Fitting a nanobody to a Roadblock/LC7 domain-containing protein

This site on a Roadblock/LC7 domain-containing protein mixes hydrophobic side chains with polar and charged groups across strands, loops and helices. A binder must cover the oily surface while compensating any polar groups it strips of water.

Target sequence: MNGQFSTITFTDAQIAKLEKFLNDFYTQTNVIWSILITNSGHLLVQRGFTNSFDVLTIAALTCNIFNSTMELAHIIGERNFSELFQEGSRVSLYYTALDGNYLLVSLFDDRTIPGVVKVASGEFSKNVKNILRKI

Starting nanobody: EVQLVESGGGVVQPGGSLRLSCAASGFTLGRYSMYWYRQAAGIERELIASIDSFGDTEYVDSVKGRFTISRDNSENTMYLQMNSLRAEDTGLYYCATRLTIGGELMAVWGQGTLVTVSS

The two are predicted to dock like this:
Amino acid sequence: MNGQFSTITFTDAQIAKLEKFLNDFYTQTNVIWSILITNSGHLLVQRGFTNSFDVLTIAALTCNIFNSTMELAHIIGERNFSELFQEGSRVSLYYTALDGNYLLVSLFDDRTIPGVVKVASGEFSKNVKNILRKI
Amino acid sequence: EVQLVESGGGVVQPGGSLRLSCAASGFTLGRYSMYWYRQAAGIERELIASIDSFGDTEYVDSVKGRFTISRDNSENTMYLQMNSLRAEDTGLYYCATRLTIGGELMAVWGQGTLVTVSS
Repeated sequence: MNGQFSTITFTDAQIAKLEKFLNDFYTQTNVIWSILITNSGHLLVQRGFTNSFDVLTIAALTCNIFNSTMELAHIIGERNFSELFQEGSRVSLYYTALDGNYLLVSLFDDRTIPGVVKVASGEFSKNVKNILRKI
Repeated sequence: EVQLVESGGGVVQPGGSLRLSCAASGFTLGRYSMYWYRQAAGIERELIASIDSFGDTEYVDSVKGRFTISRDNSENTMYLQMNSLRAEDTGLYYCATRLTIGGELMAVWGQGTLVTVSS
């Protein structure tokens, strides 16, 4: 062991697998878009209609929102929250924490329901677990 | 400055116990997945235990039931309780995590603490 810090990079093959699983999630759920981000807001992969959105700003904001819920969990004696649902009148956001260091954030409207998004997010988490646990 | 520092290694007889500590500075340990790795001489590091930000733990089969990972968020410290130690548990033990530093996802490692199980 030579250094205390090393860059974690995903190979092209690993990114392709993440993209495939996110695409399967996207087609299963009919969400408007989904992004997979680190718990510090770094974007790993995205799928769906993101062109009219400031994805970098959304990643930072959603990361901060979820991190704030983790501080709340500590205060009220909960270990940590694994999910967050923000219901709007036209669109909603669903957050799922993956492997402690990653967050799946999905925007959806009435073409799907939160229960479908929740179940599919759980399956996505299982599918990507070994890729995301690499250190 | 982000840092992990292991302690608690030493020499122990087979069947004995040790508790390793991993003190974190520069970040809140409880918000991140934390890992214990070990490295025997001439072998690549192997992941042996993990605890995620939700408190869920995983272990490799060779240590399951003998080792327990835990953390104390008030002390910003992770632990590895090692019971029923065997000669094959001898090695250098590292704690590790993943953090974004300067916009880049990085592995962060401690320096390691040596565990010797004399047989």

All structures and binding effects here come from computational prediction, not from experiments. Numbering is sequential along each chain, with no antibody scheme. Mutations are always in the binder, and each variant is compared with the parent, the best design so far.

1. What does Y35T/R98L do? Binder Tyr35 in CDR1 touches target Ile135, while Arg98 in CDR3 lies against target Ile8, Arg133 and Ile135 and hydrogen-bonds to Tyr102 and the Leu132 backbone. Prediction: the variant ranks about the same. Thr35 makes little contact, but Leu98 meets target Ile8, Tyr102 and Ile135, so hydrophobic packing may offset the lost bonds.

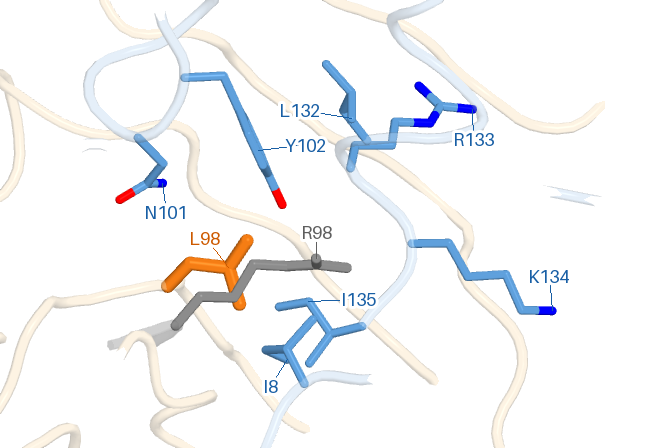
R98L near target Ile8, Tyr102 and Ile135, with the old side chain gray, the new one orange and target residues blue. Throughout, dashed lines are the polar contacts of just the one model drawn; only those that persist from model to model count as bonds in the text.

2. How does E104L/A107M fare? In CDR3, Glu104 hydrogen-bonds to target Thr7, and Ala107 pairs backbones with target Ser6 beside Ile8 and Ile135. Prediction: it underperforms in silico. No reliable pose emerges, so crowding by methionine is only a possible explanation.

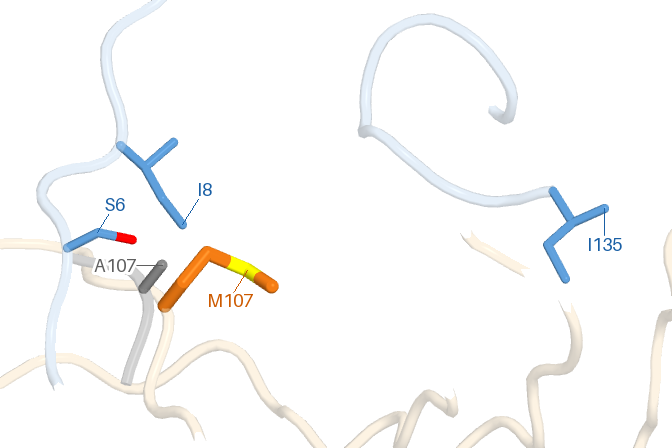
A107M beside target Ser6, Ile8 and Ile135.

3. What follows from T100N/L105E? In CDR3, Thr100 rests on target Ser40, and Leu105 on target Ile8 and Tyr102. Prediction: the ranking is essentially unchanged. Both new residues hydrogen-bond to target Ser40, perhaps balancing the loss of leucine's hydrophobic contacts.

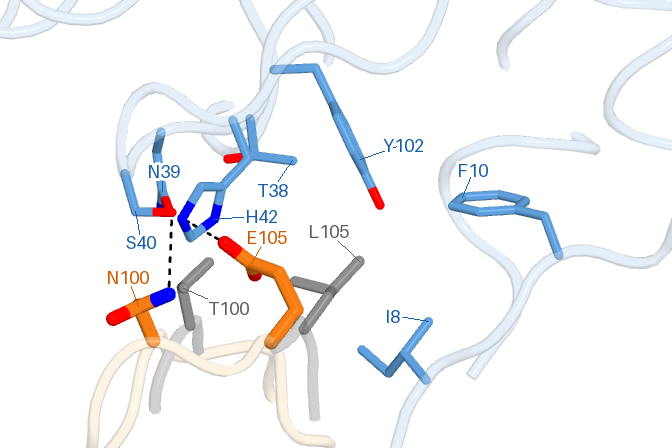
T100N/L105E near target Ile8, Thr38 and Ser40.

4. Where does F54L/L105I rank? Phe54 in CDR2 covers target Asn80, Phe81, Ser82 and Ala97, while binder Leu105 contacts target Ile8 and Tyr102. Prediction: about level with the parent. Ile105 keeps the backbone bond to target Ile8, and Leu54 only grazes target Arg79, suggesting that the phenyl ring is dispensable.

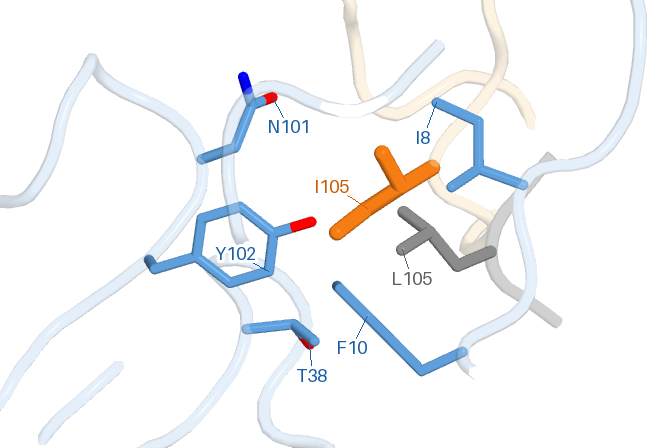
L105I among target Ile8, Thr38 and Tyr102.

5. What comes of Y35E/T100S? Binder Tyr35 leans on target Ile135, and Thr100 on target Ser40. Prediction: computed affinity stays about the same. Glu35 scarcely reaches the target, while Ser100 adds a hydrogen bond to target Asn39. The ring at position 35 seems to contribute little.

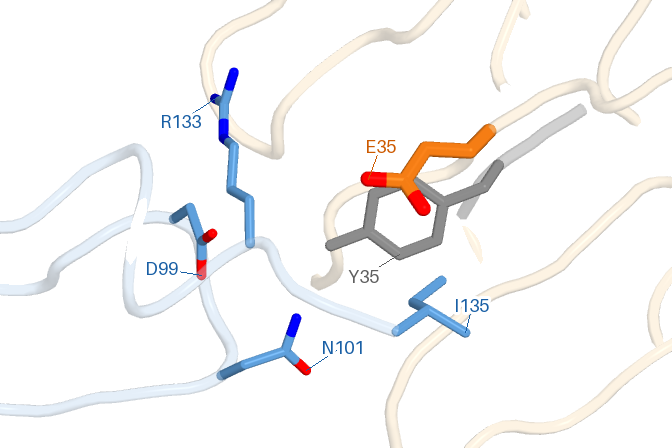
Y35E near target Asp99, Arg133 and Ile135.

6. How does E104M/M106Y compare? Binder Glu104 bonds to target Thr7, and Met106 lies along target Phe5, Ser6 and Thr7. Prediction: it roughly matches the parent. Tyr106 covers the same stretch and Met104 gives up the hydrogen bond, so these CDR3 positions appear tolerant.

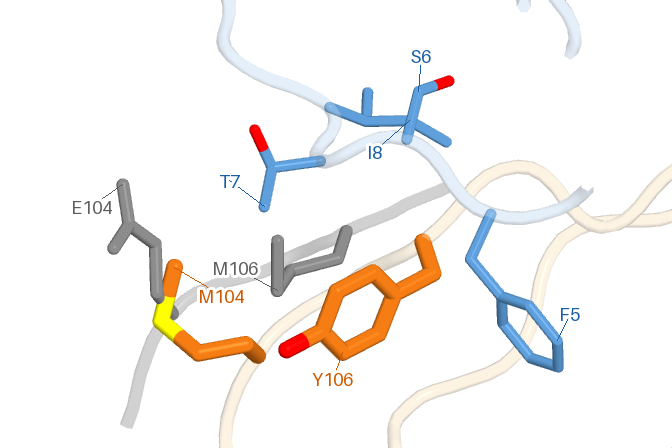
E104M/M106Y along target Phe5, Ser6 and Thr7.

7. What does R31W/S50Y do? Arg31 in CDR1 forms a salt bridge with target Glu71, while Ser50 in CDR2 hardly reaches target Arg133. Prediction: the variant ranks better and becomes the parent. Trp31 lies against target Met70, Glu71 and His74, and Tyr50 contacts target Arg133 and hydrogen-bonds to Asp99. The rings probably bury more surface, though neither can be credited alone.

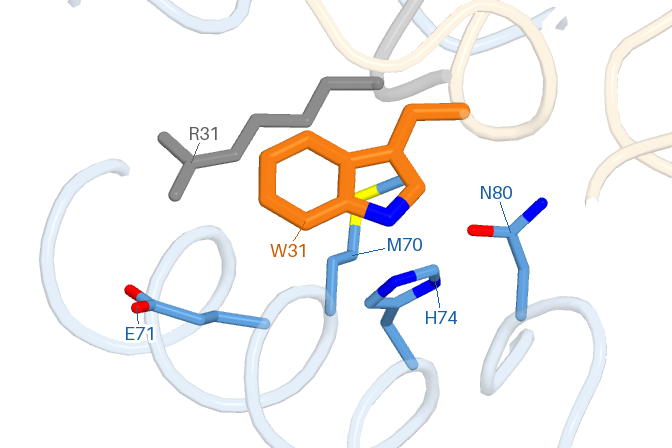
R31W beside target Met70, Glu71 and His74.

8. What happens with G30N/A96Y? Gly30 in CDR1 bonds through its backbone to target Asn80, and Ala96 in CDR3 just brushes target Ile135. Prediction: it ranks far worse. The binder cannot be placed with confidence, leaving no contacts to explain why. One or both positions may need a small residue.

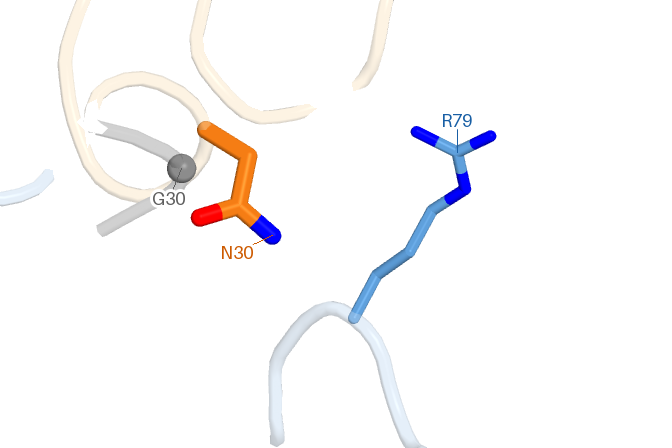
G30N near target Arg79.

9. How does E58D/R98K fare? Glu58 in CDR2 forms salt bridges with target Lys129 and Arg133. Binder Arg98 now pairs with target Asp99, besides contacting Ile8, Tyr102 and the C-terminal residues. Prediction: it outperforms the parent in silico and is carried forward. Asp58 keeps only the bridge to target Arg133. Lys98 retains the bridge to target Asp99 and bonds to Tyr102 and the Leu132 and Lys134 backbones. Slimmer lysine may fit more easily, but the contacts do not clearly explain the pair's gain.

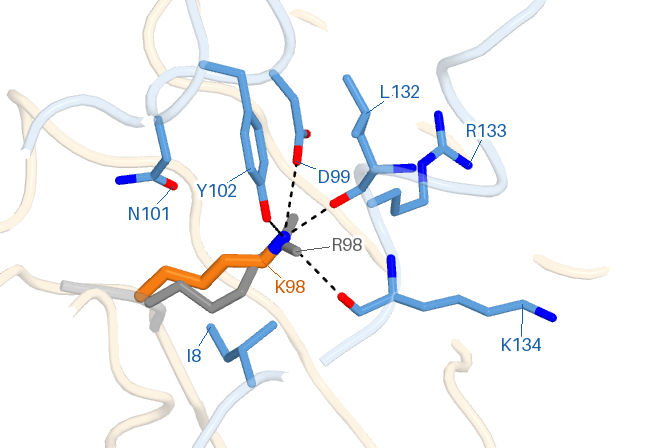
R98K among target Asp99, Tyr102, Leu132 and Lys134.

10. What follows from W31E/Y50F? Binder Trp31 rests on and bonds to target His74, while Tyr50 bonds to target Asp99 and touches Arg133. Prediction: predicted affinity is lower. Glu31 finds no lasting partner, and Phe50 still packs but lacks the hydroxyl needed for the bond. Either loss could be responsible.

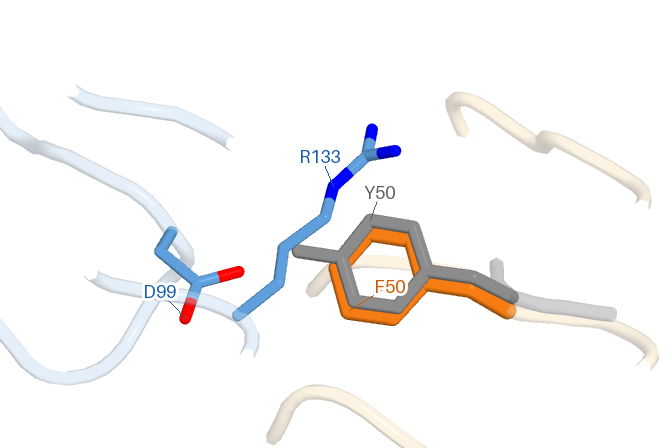
Y50F beside target Asp99 and Arg133.

11. Where does S33D/A107V rank? Ser33 in CDR1 hydrogen-bonds to the backbone of target Asp99, and binder Ala107 pairs with target Ser6 and touches Ile8. Prediction: worse than the parent. Val107 keeps those contacts and adds target Ile135, but Asp33 puts negative charge beside target Asp99. Binder Tyr50 loses its bond there, and Asp58 its salt bridge. Repulsion is a plausible cause, although valine's bulk may contribute.

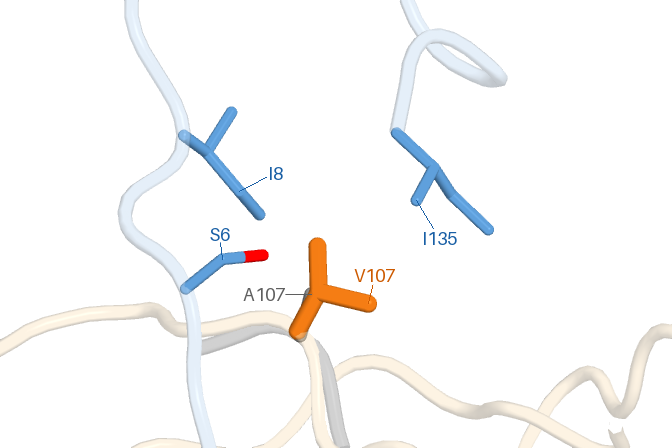
A107V near target Ser6, Ile8 and Ile135.

12. What comes of F54Q/K98W? Binder Phe54 covers target Asn80 through Ser82, and Lys98 links target Asp99, Tyr102 and the C-terminal backbone. Prediction: predicted affinity is far lower. The model finds no dependable pose. Since leucine is tolerated at both positions in earlier variants, tryptophan's size is the likelier culprit.

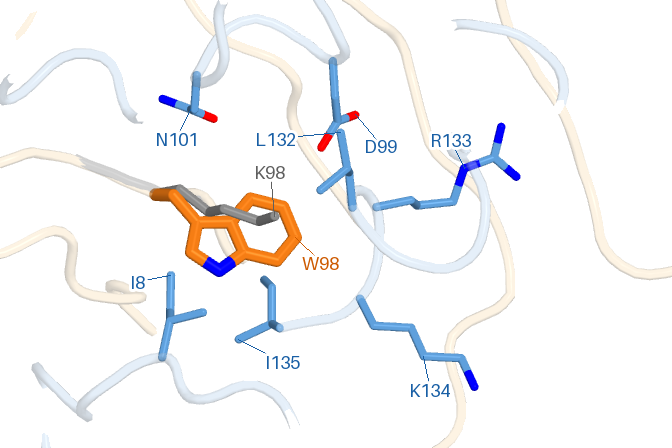
K98W, laid onto the parent's pose, near target Ile8, Asp99 and Ile135.

13. How does D58M/I101L compare? Binder Asp58 pairs with target Arg133, and Ile101 in CDR3 touches target Phe5. Prediction: the ranking holds about steady. Both replacements sit against the same partners, suggesting that packing can stand in for this salt bridge.

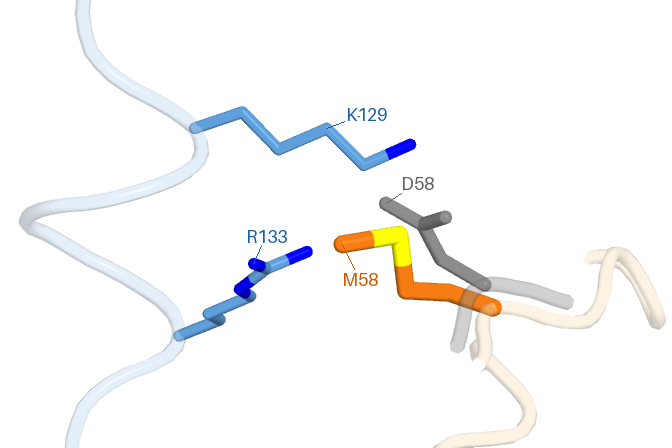
D58M near target Lys129 and Arg133.

14. What happens with Y35L/F54K? Binder Tyr35 contacts target Arg133 and Ile135, bonding to the former's backbone, while Phe54 covers target Asn80 through Ser82. Prediction: the variant ranks better and replaces the parent. Leu35 makes only glancing contact and Lys54 none that persists, so their contacts do not explain the gain. The binder may settle differently, since its Tyr37 now bonds to the backbone of target Ile135, and its Ser53 bonds to target Asn80 by side chain instead of backbone.

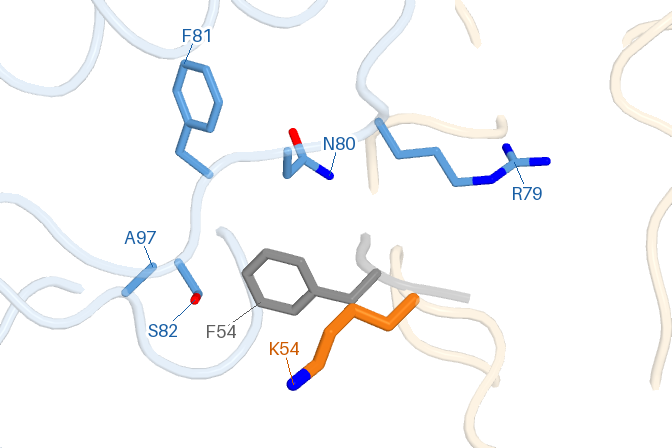
F54K near target Arg79, Asn80 and Phe81.

15. What does Y32H/G103H do? Tyr32 in CDR1 skims target Asn101, and Gly103 in CDR3 lightly touches target Ser40 and His42. Prediction: it ranks about the same, and the parent stays. His32 has no stable contact and His103 bonds to target His42 through its own backbone, so neither side chain appears to add much.

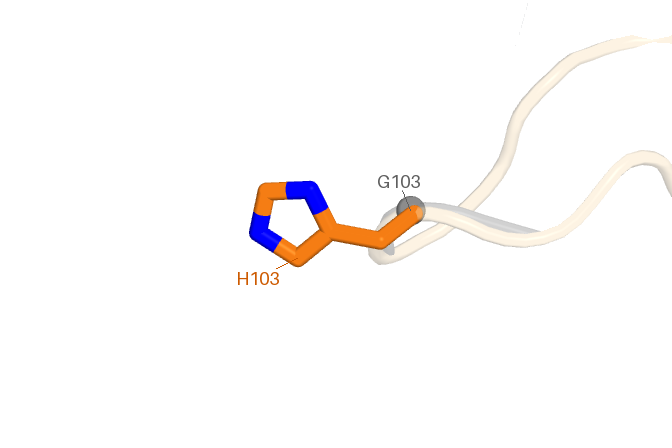
G103H, with no target residue close enough to be drawn.

The best design carries R31W/Y35L/S50Y/F54K/E58D/R98K. It ranks far better than the start, and its predicted interface is moderately confident.

Final sequence: EVQLVESGGGVVQPGGSLRLSCAASGFTLGWYSMLWYRQAAGIERELIAYIDSKGDTDYVDSVKGRFTISRDNSENTMYLQMNSLRAEDTGLYYCATKLTIGGELMAVWGQGTLVTVSS

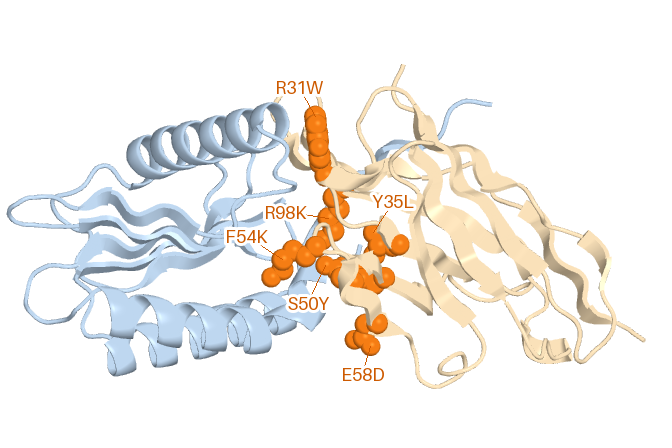
The final complex, with the target pale blue, the binder pale orange and side chains that differ from the start as orange spheres.

The predictions favor a binder whose residues 105 to 109 run along target Gln4 to Ile8, with backbone pairing from Ala107 and Trp109 and hydrophobic cover for target Phe5, Ile8 and Ile135. At binder position 98 they favor lysine, which reaches target Asp99 and the C-terminal backbone, though leucine is tolerated. They also favor Trp31 against target His74 together with Tyr50, whose hydroxyl reaches target Asp99. Binder position 58 can meet target Arg133 through charge or packing, and positions 35 and 54 need no ring.

The predictions argue against acidic residues at binder positions 31 and 33, tryptophan at 98, and larger side chains at 30, 96 and 107. Because every mutation comes paired with another, each of these preferences remains an inference.